Side-chain changes in a minibinder against a Rieske protein

The target was a Rieske domain-containing protein from Comamonas.

Target sequence: MTQWIEAIRLAELPEGSMRAINVGNVEVLLTHVDGSIHAVGNRCGHMNASLAEGALVGHVVTCAFHSARFDVTTGRKVSDAVVLPPPGIEKAPAEMLPYLQKAGRLSAPIRTHDCPRYDVMVDGEMIKVCI

Starting binder sequence: SALRDFKAFVRDIMRKGRLVLEYITEDGETLRTFFYTMPSTGETYRAEIIIVPGDPDPVLLAFQRKQ

All structures and shifts in binding described here were computed by a predictive model, not measured.

1. The starting design was the first parent, the design to beat. F63W replaced a phenylalanine on the binder's fourth strand that lay against target Pro86. Predicted affinity was about the same, and the parent stayed. Tryptophan rested on the same proline, so its larger ring apparently added little.

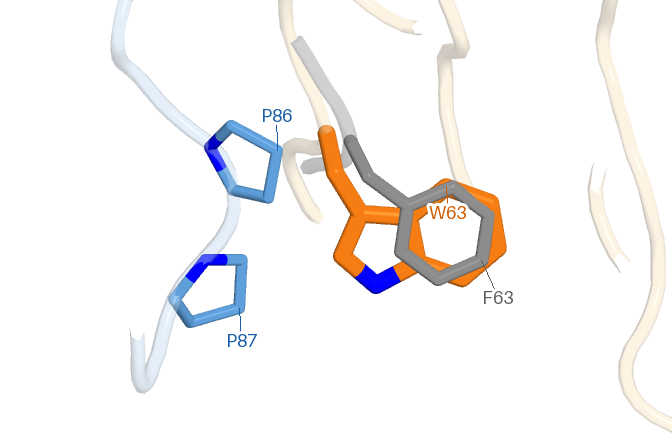
F63W beside target Pro86 and Pro87, with the old side chain gray, the new one orange and target residues blue. These views use one predicted model apiece and draw its polar contacts as dashes; some don't hold up in repeat predictions, and the text doesn't count them.

2. E48D shortened a third-strand glutamate that touched target Met47. This mutant came out far ahead in the prediction and became the parent. Aspartate instead met target His66 and formed a hydrogen bond with it. Removing one methylene probably placed the carboxylate where the histidine could pair with it.

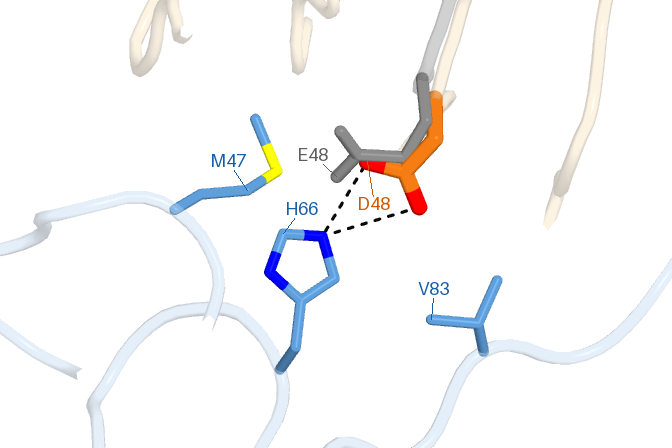
E48D with target Met47, His66 and Val83.

3. D55W put tryptophan in place of a binder loop aspartate that formed a salt bridge with target Lys102. Predicted affinity was much lower, and the change was dropped. The binder could no longer be placed reliably, so new contacts were unknown. The lost charge pair, the added bulk or both may have been responsible.

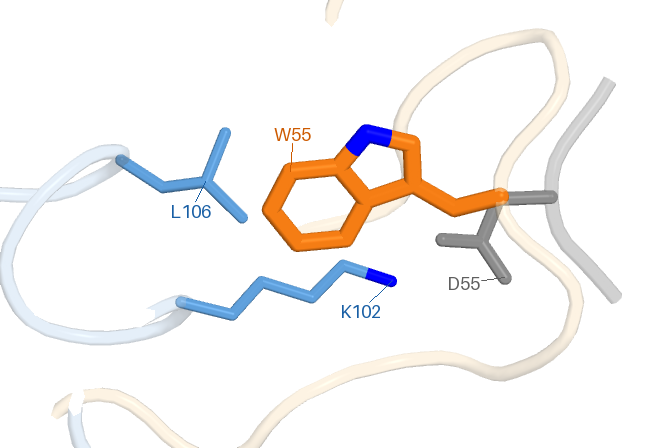
D55W laid onto the parent's pose, near target Lys102 and Leu106.

4. F6V trimmed a residue of the binder's helix that leaned on target Met96 and Tyr99. The prediction put the mutant level with the parent, which was kept. Valine still reached both residues, and binder Ala2 gained contact with target Met96. However, binder Lys7 lost touch with target Tyr99, and backbone hydrogen bonds to target Glu95 and Tyr99 disappeared. A smaller hydrophobic group seemed sufficient despite those losses.

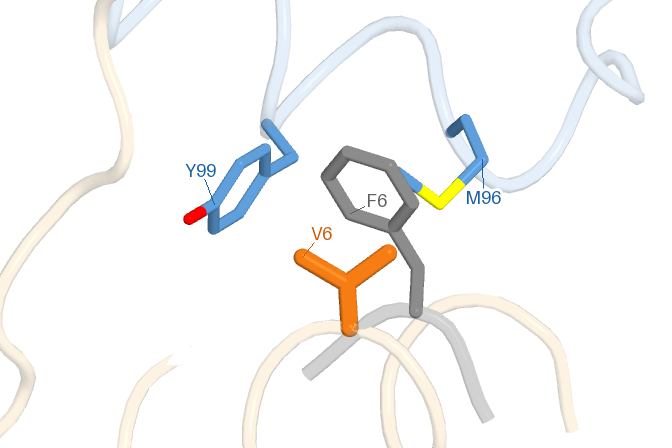
F6V with target Met96 and Tyr99.

5. D55E lengthened the loop aspartate paired with target Lys102. Predicted affinity hardly moved, and aspartate was retained. Glutamate made the same salt bridge. Taken with the tryptophan result, this suggested that negative charge mattered more here than exact reach.

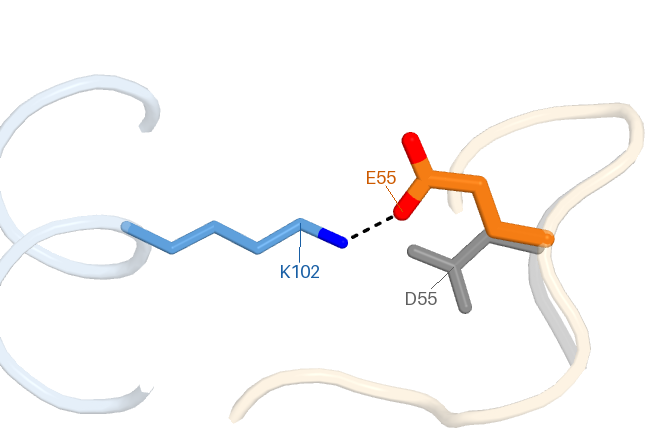
D55E beside target Lys102.

6. L3F+R46P+L61M+Q64N altered the helix and the last two strands. Binder Leu3 had touched target Glu95, Met96 and Tyr99, and binder Arg46 had met target Phe65 and His66. Binder Leu61 had lain against target Ala103 and Ser107, and binder Gln64 had hydrogen-bonded to the backbone of target Leu84. The mutant came out far behind in the prediction and was discarded. Its placement was too uncertain to assign contacts. Proline lacks a backbone NH and may have disrupted the third strand, though its effect was not isolated.

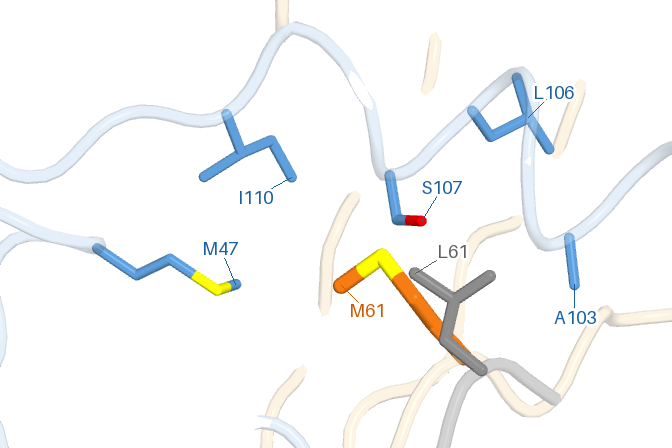
L61M among target Met47, Ala103, Leu106, Ser107 and Ile110.

7. E22D shortened a first-strand glutamate that only grazed target Met47. With predicted affinity essentially unchanged, the parent stood. Aspartate found no consistent partner, which suggested a position peripheral to the interface.

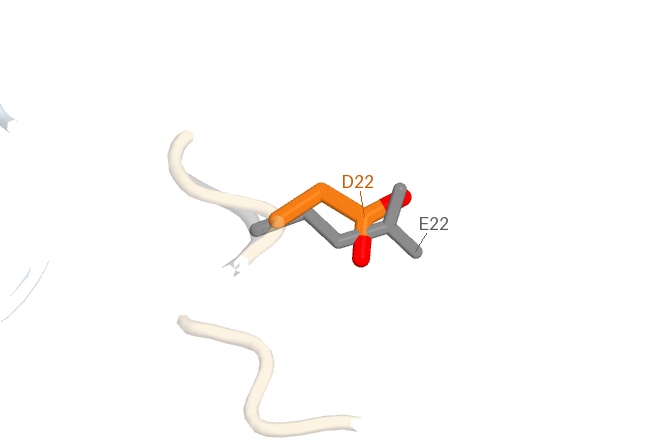
E22D, with no target residue near enough to draw.

8. L21V+T33H+D48K+L60K made one change on each strand. Binder Leu21 had contacted target Met47, Ala49 and Phe65, while binder Thr33 and Asp48 both met target His66. Binder Leu60 had rested on target Pro86, its backbone hydrogen-bonded to target Tyr99. Predicted affinity was far lower, and none of the changes was kept. No dependable model of the complex emerged. Reversing the charge at binder position 48 plausibly broke the histidine pairing, but the other changes could also have contributed.

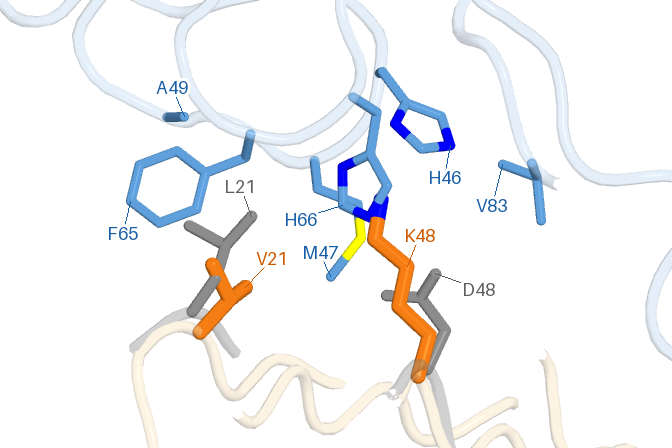
L21V and D48K laid onto the parent's pose, near target Met47, Ala49, Phe65 and His66.

9. A2L+V20E+L31M+L60S began at the binder's helix, where Ala2 touched target Pro93 and Glu95. On the strands, binder Val20 had met target Phe65, binder Leu31 had met target Met47 and Ile110, and binder Leu60 had covered target Pro86. The prediction left this mutant well behind, so it was set aside. Leucine added target Met96 and methionine kept the old partners, but glutamate made no stable contact and serine kept only the backbone bond to target Tyr99. Binder Thr33 also lost target His66, and binder Phe63 lost target Leu84 and Pro86. Making two hydrophobic contact residues polar was a likely cause.

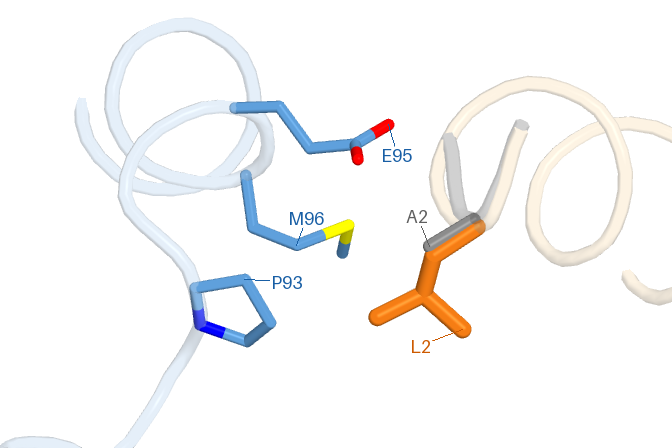
A2L near target Pro93, Glu95 and Met96, with the parent laid onto the mutant's pose.

10. D27E extended a binder loop aspartate that had no regular target partner. Mutant and parent were roughly tied in the prediction, and the parent remained. Glutamate did not engage the target either, presumably leaving the interface undisturbed.

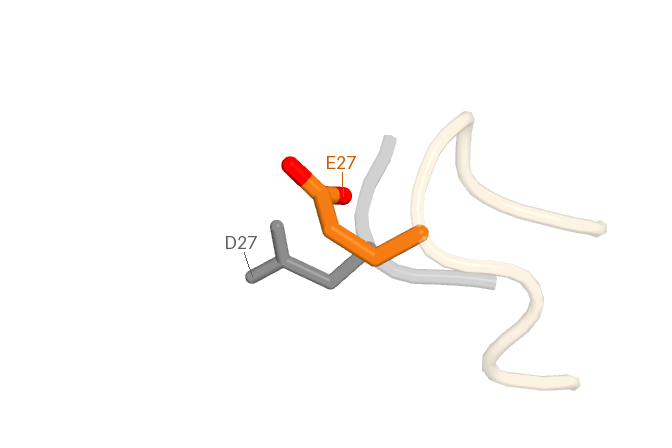
D27E, with no target residue within drawing range.

11. A62M enlarged a fourth-strand alanine that lightly brushed the target loop from Val83 to Pro86. Predicted affinity was sharply lower, and alanine stayed. Methionine reached target His66, but binder Thr33 lost that histidine. Target Leu84 also lost its backbone hydrogen bond with binder Phe63 and its packing with binder Gln64. Alanine's small size probably let the strand lie close to the loop, so even a lightly contacting residue could matter.

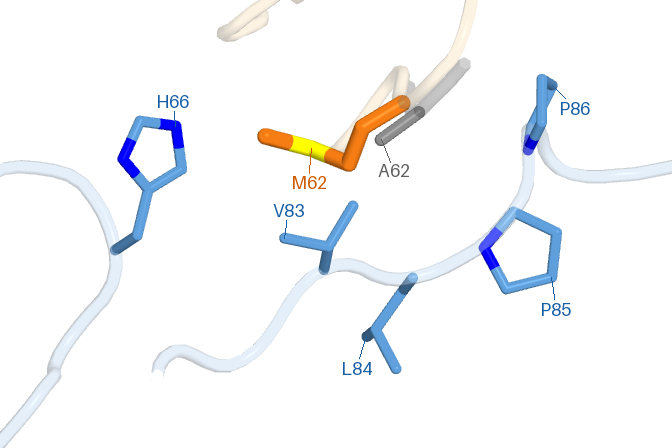
A62M with target His66 and Val83 through Pro86.

12. Y23M+E29N+L31Y+L61I changed four strand residues. Binder Tyr23 had touched target Met47 and Asn48, and binder Glu29 had skimmed target Leu106. Binder Leu31 had sat against target Met47 and Ile110, and binder Leu61 against target Ala103 and Ser107. Predicted affinity was higher, and all four changes joined E48D in the new parent. Tyrosine added target His46 and isoleucine added target Val83, while methionine kept only target Met47 and asparagine remained marginal. Binder Thr25 gained target Ile110, though binder Asp48 lost its packing on target His66. Broader packing may explain the gain, but no single change could be credited.

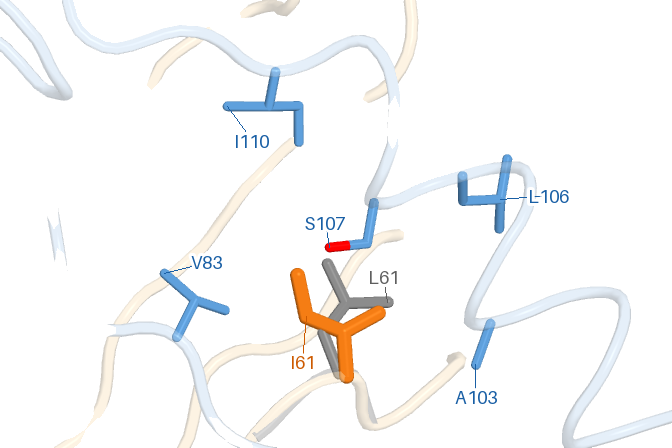
L61I among target Val83, Ala103, Leu106, Ser107 and Ile110.

13. T25W+D55W+V59W+A62Y introduced four aromatic residues. Binder Thr25, on the first strand, had touched target Ile110, and binder Asp55 had paired with target Lys102. On the fourth strand, binder Val59 had nestled among target Tyr99, Lys102, Ala103 and Leu106, and binder Ala62 had met target Val83. The mutant fell far behind in the prediction and was dropped. Its position on the target was unresolved. D55W and a larger residue at position 62 had each been costly alone, and tryptophan at position 59 may also have crowded the target helix.

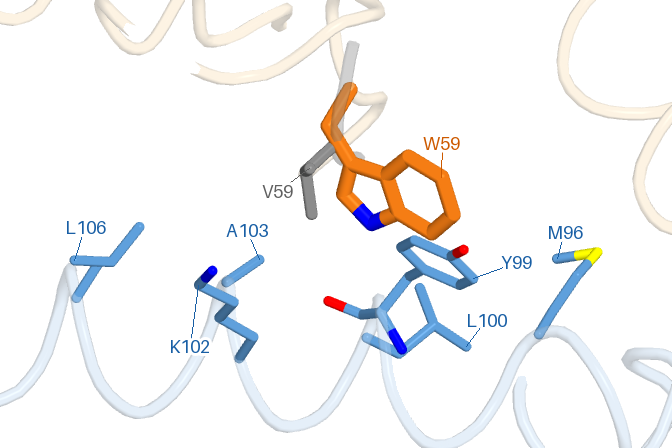
V59W with target Tyr99, Lys102, Ala103 and Leu106.

14. L3V+D27P+R46M+I50R spanned the helix, a loop and the third strand. Binder Leu3 had contacted target Glu95, Met96 and Tyr99, binder Asp27 had grazed target Pro109, and binder Ile50 had leaned on target Leu106. Binder Arg46 had touched target His66 and hydrogen-bonded to the target backbone at Phe65 and Val82. Predicted affinity was much lower, so the parent was retained. Valine lost target Tyr99 and the backbone bond to target Glu95, and proline had no lasting contact. Methionine lay on target Phe65 and His66 without hydrogen bonds, while the new arginine kept target Leu106 and bonded to its backbone. Contacts elsewhere were both gained and lost, and no clear cause stood out.

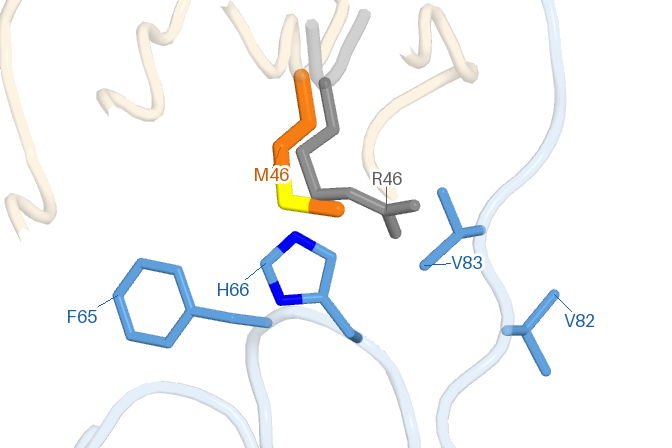
R46M with target Phe65, His66, Val82 and Val83.

15. M23T+D27Q+R46I+F63M altered three strands and a loop. Binder Met23 had touched target Met47, binder Asp27 had just reached target Pro109, and binder Phe63 had rested on target Pro86. Binder Arg46 had met target His66 and bonded to the target backbone at Phe65 and Val82. This mutant came out ahead in the prediction and became the parent. Threonine kept target Met47 and hydrogen-bonded to target Asn48, glutamine settled on target Pro109, and isoleucine lay against target Phe65. Methionine spanned target Pro86 and Pro87, its backbone bonded to that of target Leu84. Binder Glu26 gained a hydrogen bond to target His113 and binder Phe6 reached target Ile89, although some packing was lost elsewhere. Threonine and isoleucine both favor strands, which may have helped, but the gain belonged to the whole set.

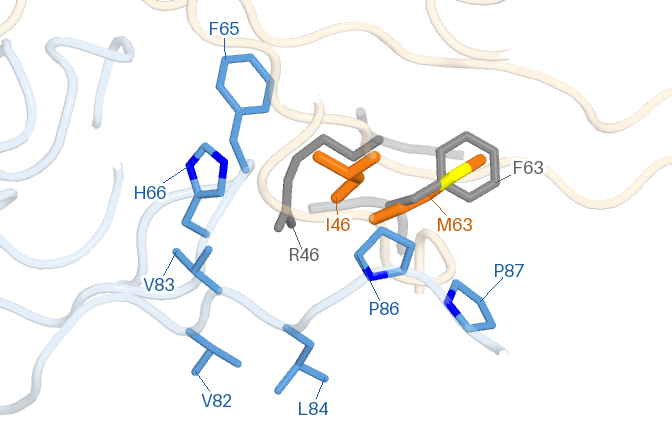
F63M and R46I with target Phe65, His66, Leu84, Pro86 and Pro87.

16. A2Y+V20Y+A62L+Q64F enlarged residues on the helix and the first and fourth strands. Binder Ala2 had touched target Pro93 and Glu95, and binder Val20 and Ala62 had met target Phe65 and Val83, respectively. Binder Gln64 had hydrogen-bonded to the target backbone at Val82 and Leu84. Predicted affinity was far lower, and the parent stayed. Binder Tyr2 shifted its packing to target Met96, binder Tyr20 added target Ala49, and leucine added target His66. Phenylalanine met target Phe65 and His66 but could not make glutamine's hydrogen bonds. Binder Leu21 lost target Phe65, and binder Thr23 lost target Met47. The missing bonds and renewed bulk at position 62 were plausible causes.

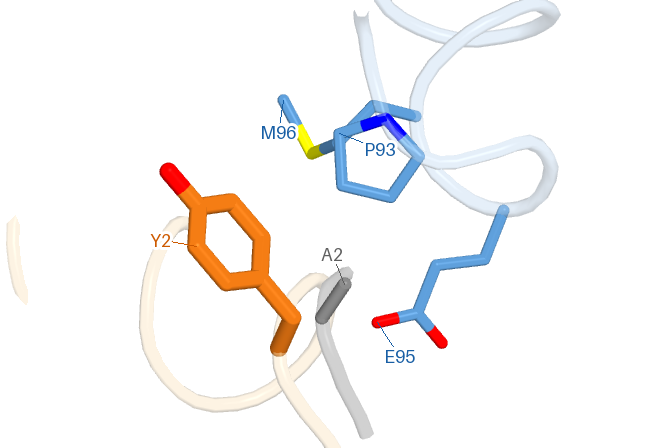
A2Y beside target Pro93, Glu95 and Met96.

The best design was mutant 15, with much higher predicted affinity than the start. It carried Y23T+D27Q+E29N+L31Y+R46I+E48D+L61I+F63M.

Final binder sequence: SALRDFKAFVRDIMRKGRLVLETITEQGNTYRTFFYTMPSTGETYIADIIIVPGDPDPVLIAMQRKQ

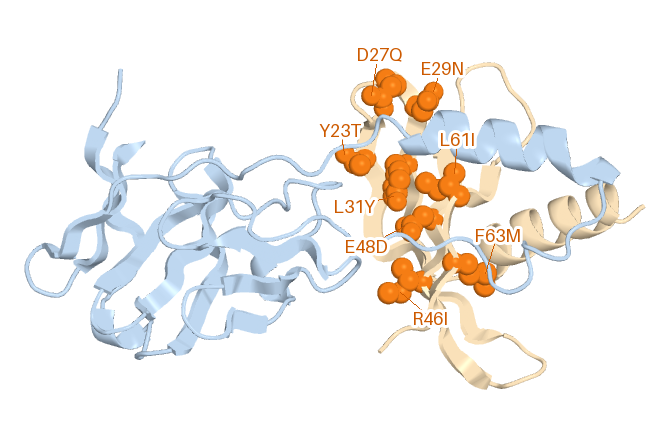
The final complex, with the target pale blue, the binder pale orange and side chains that differ from the start as orange spheres.

Against this target, the predictions favored a broad hydrophobic face with a few well-placed polar groups. The clearest preferences were aspartate at binder position 48 for target His66, an acidic residue at binder position 55 for target Lys102, and a small residue at binder position 62 beside target Val83. Nonpolar side chains at binder positions 3, 6, 50, 59 and 61 covered the target's helical surface from Met96 to Ser107. Those at binder positions 20, 21, 31, 35 and 46 covered target Met47 and Phe65, and those at 60 and 63 covered target Pro86. Binder positions 6 and 63 tolerated some variation in size, while binder Thr23, Glu26 and Gln64 supplied hydrogen bonds whose individual value went untested. The predictions disfavored bulk at binder position 62 and tryptophan at 55. Less certainly, since the changes came in groups, they also disfavored proline at 46, lysine at 48 and polar residues at 60.